A phenylalanine on a strand of SecB, the preprotein translocase subunit from Bacteroidales, lay at the center of this site, offering a backbone for strand pairing and a ring for hydrophobic packing.

Target sequence: MAENNDNIQIRLTSVNEVSFMMSPGKVGDNVKPDAIQIGFSTQIQPDVDNDIFNMIFGTRYELDGDVVLESIYKFEFEVKDLRQFIVNNNQNITVKHIMPHLLNVAVGTMRGILVVKTAGTNFSKYPLPMIDVNQLNSNLSTQK

Starting minibinder sequence: SPNYQNFFLDGPVIDPDGEVVPVRIPLRVDLLDPKDVERFNRLFVLHAESAAKAEAKLEEEAQ

Backbone model:
Amino acid sequence: MAENNDNIQIRLTSVNEVSFMMSPGKVGDNVKPDAIQIGFSTQIQPDVDNDIFNMIFGTRYELDGDVVLESIYKFEFEVKDLRQFIVNNNQNITVKHIMPHLLNVAVGTMRGILVVKTAGTNFSKYPLPMIDVNQLNSNLSTQK
Amino acid sequence: SPNYQNFFLDGPVIDPDGEVVPVRIPLRVDLLDPKDVERFNRLFVLHAESAAKAEAKLEEEAQ
């Protein structure tokens, strides 16, 4: 395979809330940032016939063994020629090359969603950290 | 540890025996260490890809 993947074309076409829950009373005024555990979950639903890649992306905050926030959104992506990135071998789906890009969009979008949904609560002190999933971006491999 | 964030990656995976099992992978990340953030990102992507396989298998078994 050529190292150059500059033909990856992705559009975010919709974002819809699946569920949202928070318990602000369980997050006190003096909770240290590292006492909150931040969890991620990802489910995909590719539709190669229509070049649609759905991702159900969940974020959960836990404190002292309790789930204190959970936010689940469905992201719809249009991926040009999606079939080339999906290998389906008898009940096994392998996603090639695009997942870092999709996760970066999902995390960044979720960070913005949480800013709005948690406004006025103690959760506003604990935004999703800046993590750069695009560190695996193939653009580095195309430089001389 | 003011620079650390505790994460976890959650979801079903397929174990070596072909069984779908729930998995929770705890990760403690130094957010100011680029190598540690890179390690997290690699695991995040790999886990998301593995969870996709497990979810497809769960849907098949539910039918």

All structures and binding effects described here were computed, and none was measured experimentally. That central residue was target Phe40. The binder's first strand paired with target Ile38 and Phe40, its second strand supplied charged side chains, and its helix lay across a largely nonpolar surface. Each trial mutated the template, meaning the best design up to that point.

Trial 1 put isoleucine in place of binder Phe44, and predicted affinity fell steeply. From the helix, the phenylalanine had reached target Phe40, Phe57, Leu103 and Val107, whereas isoleucine touched only Leu103. The shorter, branched side chain apparently could not fill this pocket, hydrophobic though it was.

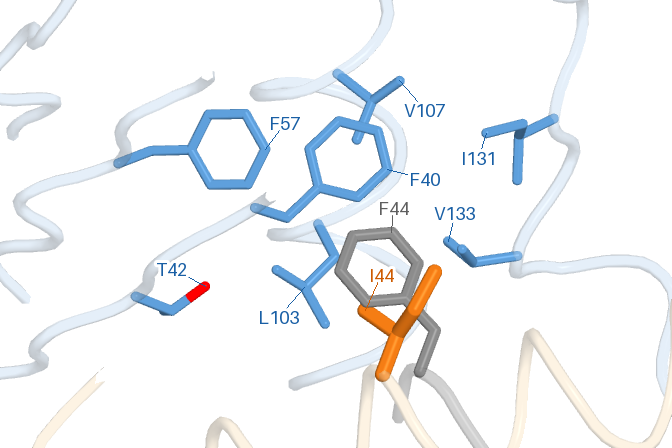
Isoleucine in place of Phe44 near target Phe40, Phe57, Leu103 and Val107, with the old side chain gray, the new one orange and target residues blue. Dashes in these pictures mark polar contacts in a single prediction; a bond that most other predictions lack is treated as absent in the text.

In trial 2, histidine in place of binder Arg28 impaired predicted binding. The arginine, on the second strand, had formed a salt bridge with target Asp34, and histidine made no lasting contact. Being shorter and mostly uncharged, it probably lacked both the reach and the attraction.

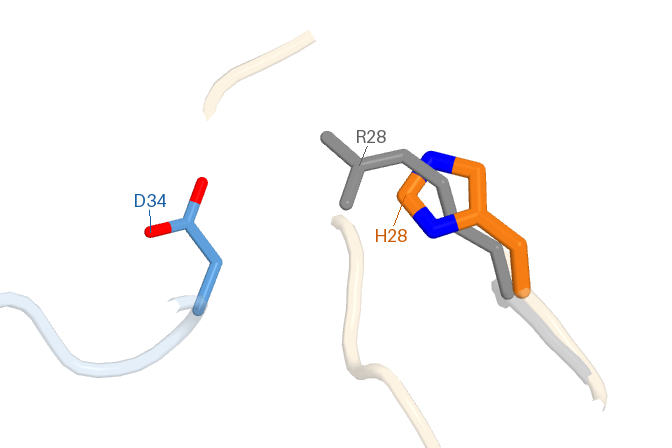
Histidine in place of Arg28, beside target Asp34.

Trial 3, with leucine in place of binder Phe7 and threonine in place of Phe8, was predicted to leave the binder far less able to bind. On the first strand, Phe7 had packed against target Ile38, Phe40 and Pro129. Phe8 had lain over Gln37, Ile38, Gly39, Arg60 and Glu62 while its backbone paired with the target strand. The variant could not be placed reliably. The rings may have braced the pairing, but their separate roles remained unknown.

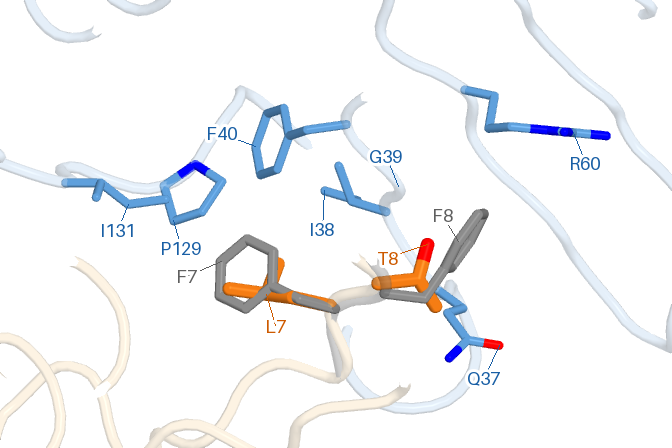
Leucine in place of Phe7 and threonine in place of Phe8, near target Ile38, Gly39, Phe40 and Pro129.

With tyrosine in place of binder Phe44, trial 4 was expected to bind much more weakly than the template. The ring kept the same pocket partners, so its contacts did not explain the loss. Elsewhere, binder Arg24 lost its hydrogen bond to target Gln37 and neared the like-charged Arg60, while binder Val37 gained target Ile131. A plausible cost was burying a hydroxyl among nonpolar groups.

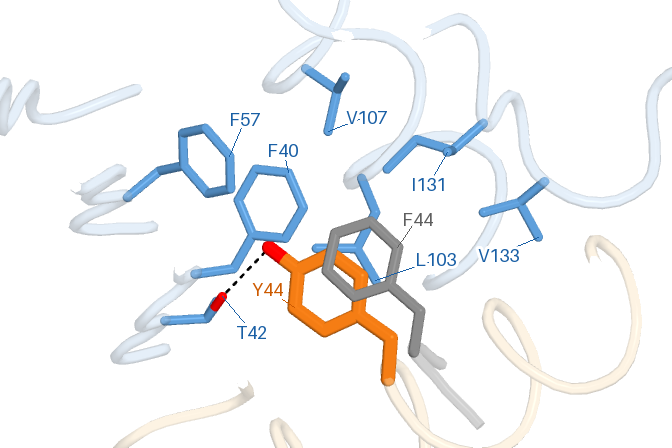
Tyrosine in place of Phe44, among target Phe40, Phe57, Leu103 and Val107.

Trial 5 placed glutamate in place of binder Arg24, for a large loss of predicted affinity. This second-strand arginine had hydrogen-bonded to target Gln37 and formed a salt bridge with Glu62. No dependable bound arrangement emerged for the variant, perhaps because the charge reversal turned attraction to Glu62 into repulsion.

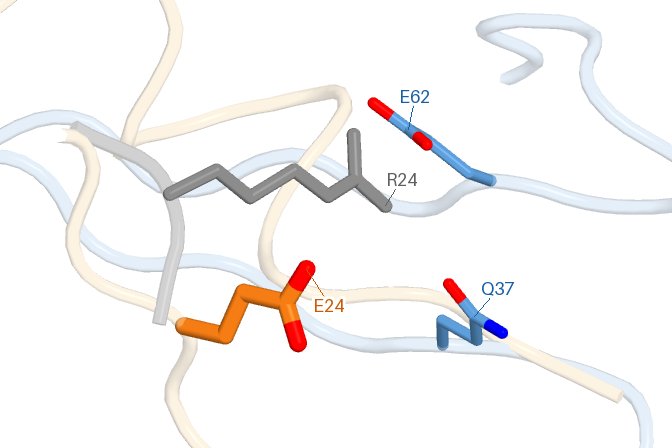
Glutamate in place of Arg24, overlaid on the earlier design's pose, with target Gln37 and Glu62.

In trial 6, glutamate in place of binder Asp10 improved predicted binding. Both first-strand residues made a backbone hydrogen bond with target Phe40 and a salt bridge with Arg60. The only new feature, binder Arg24 approaching target Arg60, did not explain a gain. The longer side chain may have let the salt bridge form with less strain. This variant became the template.

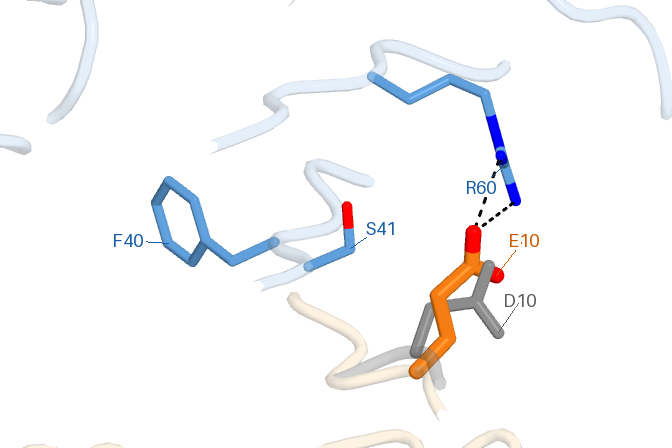
Glutamate in place of Asp10, with target Phe40, Ser41 and Arg60.

Trial 7 combined glutamine in place of binder Glu55 with alanine in place of Glu60, and was predicted to leave the binder better able to bind. Both sat late in the helix. Gln55 kept the packing on target Gln43 but lost the glutamate's hydrogen bond to the Ile44 backbone. Ala60 settled against target Gln91, which Glu60 had only grazed in the template. Shedding charges without salt-bridge partners on the target may have helped, though neither mutation was tested alone. Both were carried forward into the new template.

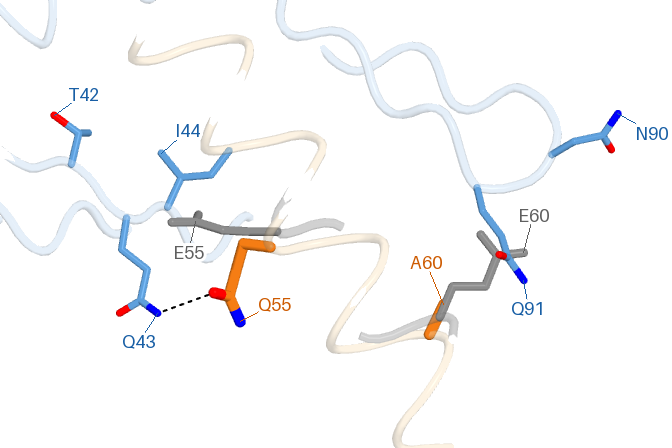
Glutamine in place of Glu55 and alanine in place of Glu60, near target Gln43, Ile44 and Gln91.

Trial 8, with valine in place of binder Phe40 and glutamine in place of Ala51, was expected to bind far more weakly than the template. In the helix, the binder's Phe40 had packed against the target's own Phe40 and Ile131, and valine held neither. Gln51 packed on target Thr42 and hydrogen-bonded to its backbone, where alanine had scarcely reached. Losing the ring was the likelier cause, although the mutations were not separated.

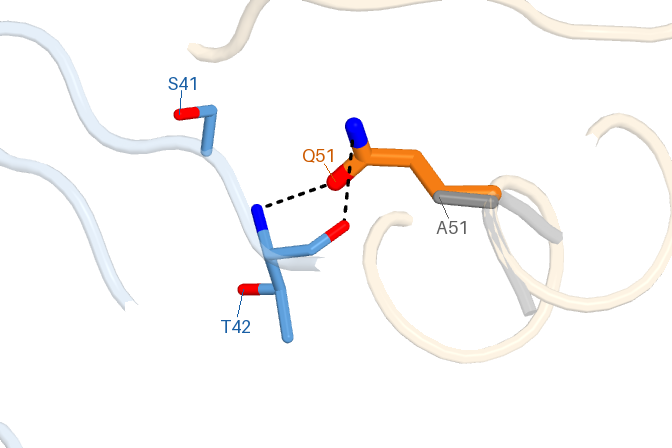
Glutamine in place of Ala51, beside target Ser41 and Thr42.

Trial 9 paired tyrosine in place of binder Phe44 with leucine in place of Glu49, and predicted affinity dropped sharply. Tyr44 no longer touched target Phe57. Leu49, in the same helix, kept target Met99 and added Val95, while binder Ala48 lost Met99. Tyrosine alone had been costly in trial 4, so it could have accounted for this result, leaving the leucine's value uncertain.

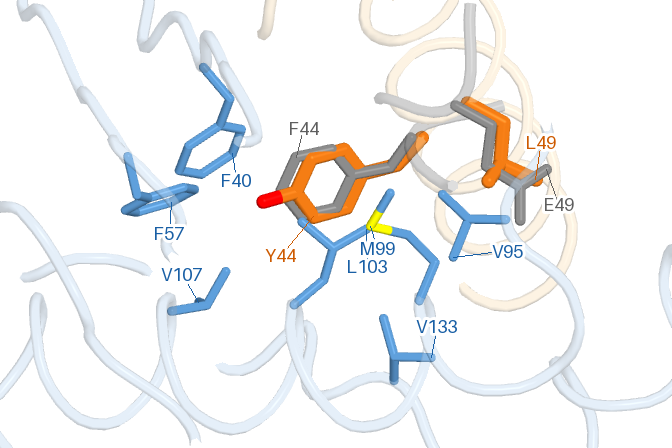
Tyrosine in place of Phe44 and leucine in place of Glu49, near target Phe40, Phe57, Val95 and Met99.

In trial 10, lysine in place of binder Tyr4 and phenylalanine in place of His47 together had no clear effect on predicted binding. On the first strand, lysine merely brushed target Asp34, as tyrosine had. Position 47, in the helix, made no persistent contact with either side chain. The template was kept.

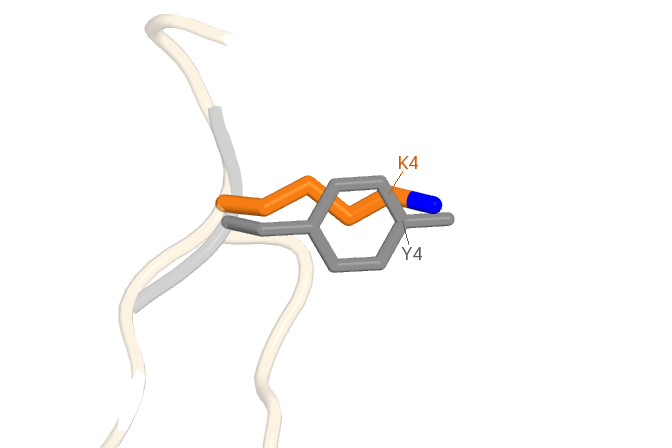
Lysine in place of Tyr4, with no target residue close enough to draw.

Trial 11, with leucine in place of binder Lys53, was predicted to leave the binder less able to bind. The helix lysine had rested on target Ile93 and Thr94, but leucine retained only Ile93. Binder Ala60 also lost target Gln91, while binder Glu38 and Asn41 picked up Leu136. Lysine's long, flexible chain seemed the better fit for this end of the site.

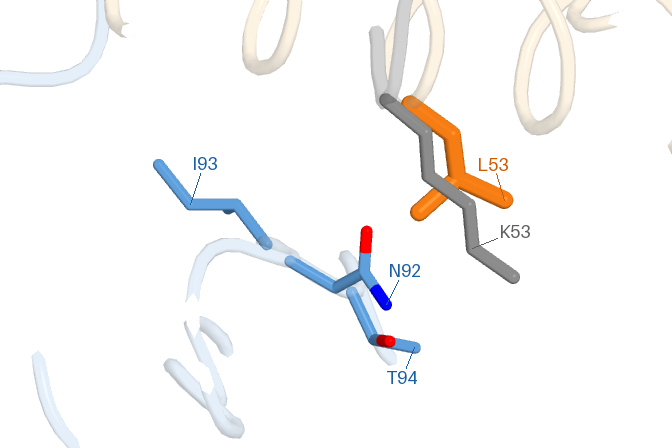
Leucine in place of Lys53, beside target Asn92, Ile93 and Thr94.

Trial 12 isolated phenylalanine in place of binder His47, and was expected to bind on par with the template. Again neither residue engaged the target. Binder Phe44 gained target Val133 and binder Ala48 lost Thr42, with no evident net effect. An added hydrophobic ring apparently offered little without a surface to cover.

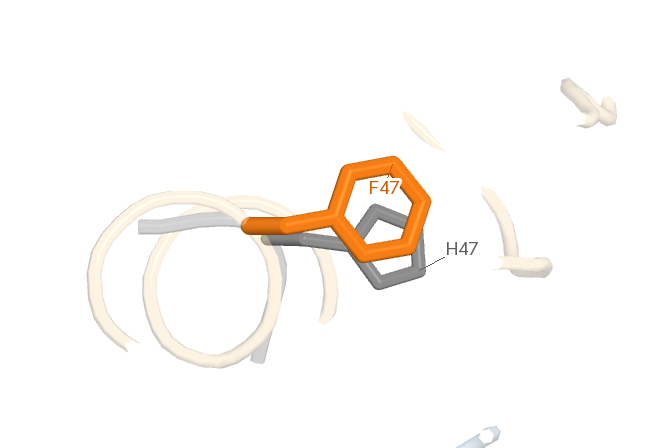
Phenylalanine in place of His47, with no target residue within drawing range.

Trial 13 tested lysine in place of binder Tyr4 alone, and predicted affinity stayed about level. Both side chains only skimmed target Asp34. Although the new charge was complementary, no salt bridge formed, and the template stayed unchanged.

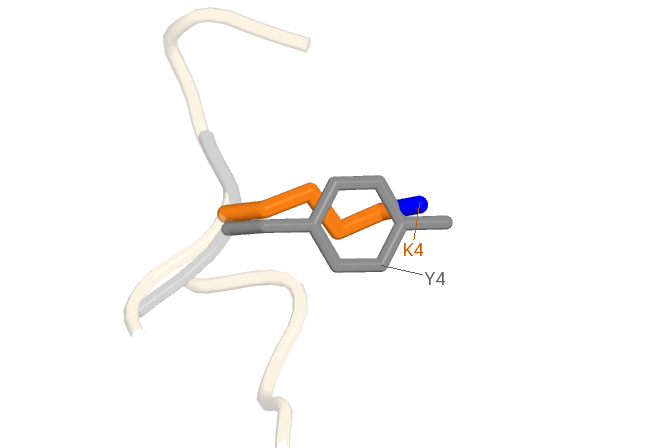
Lysine in place of Tyr4, shown without target residues because none lay near enough.

In trial 14, histidine in place of binder Phe7 and tyrosine in place of Glu49 severely impaired predicted binding. In the template, Phe7 had nestled among target Ile38, Phe40, Pro129 and Ile131, and Glu49 had lain against Met99. The variant's placement was too uncertain to read contacts from. A polar ring would plausibly suit that nonpolar cluster poorly, consistent with trial 3, but Phe7 was never mutated alone and the bulky tyrosine may have contributed.

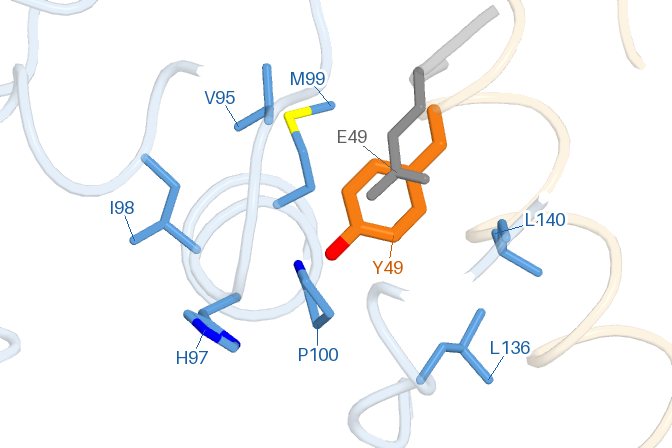
Tyrosine in place of Glu49, near target Val95, Met99 and Pro100.

Trial 15, with aspartate in place of binder Leu32, was predicted to leave the binder about as able to bind. Neither side chain at this loop position stayed in touch with the target, which probably explained why so different a chemistry was tolerated. The mutation was not retained.

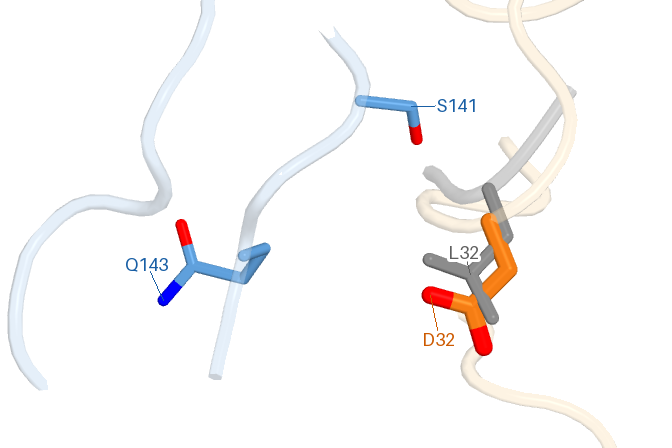
Aspartate in place of Leu32, with target Ser141 and Gln143.

Trial 16, with tryptophan in place of binder Glu38 and leucine in place of Ala51, was expected to bind more weakly than the template. Both helix positions gained contact: Trp38 reached target Leu136 and Asn139, where glutamate had held nothing, and Leu51 packed on Thr42. However, binder Phe7 lost target Ile131. The extra bulk may have disturbed the central packing, though neither mutation could be singled out.

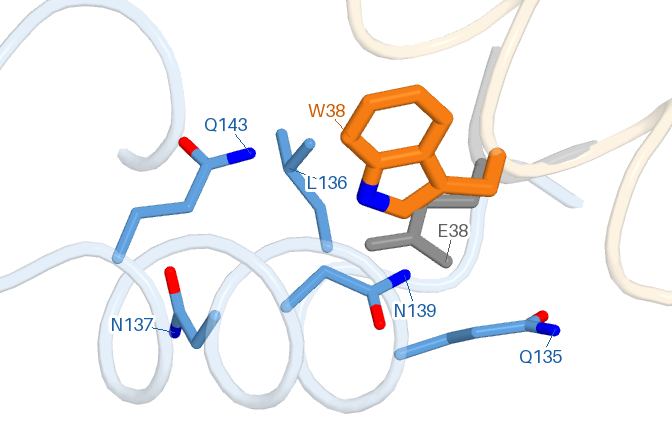
Tryptophan in place of Glu38, near target Leu136 and Asn139.

The best design overall came from trial 7 and carried Glu10, Gln55 and Ala60. It had a confidently modelled interface and was predicted to bind far better than the starting design.

Final sequence: SPNYQNFFLEGPVIDPDGEVVPVRIPLRVDLLDPKDVERFNRLFVLHAESAAKAQAKLEAEAQ

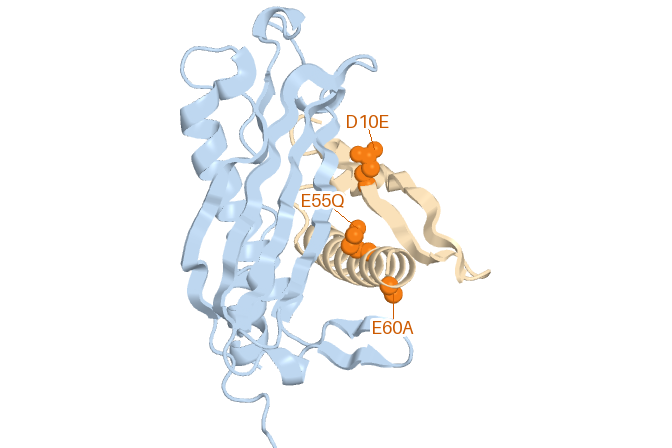
The final complex, with the target pale blue, the binder pale orange and side chains that differ from the start as orange spheres.

The predictions favored a binder strand paired with target Ile38 and Phe40, surrounded by aromatic packing. The clearest requirement was phenylalanine at binder position 44, in the pocket of target Phe40, Phe57, Leu103 and Val107. Phenylalanines at binder positions 7, 8 and 40 also appeared important, though that evidence came from paired mutations.

Around this core, they favored complementary charges with enough reach: binder Arg24 for target Glu62, Arg28 for Asp34, and Glu10 for Arg60. Late in the binder helix, they preferred lysine at 53, against target Ile93 and Thr94, and the neutral combination of Gln55 and Ala60. Binder positions 4, 32 and 47 tolerated the substitutions tried. The changes to avoid were shrinking the central rings or making them polar, removing or reversing a paired charge, and adding peripheral bulk at the expense of central contacts.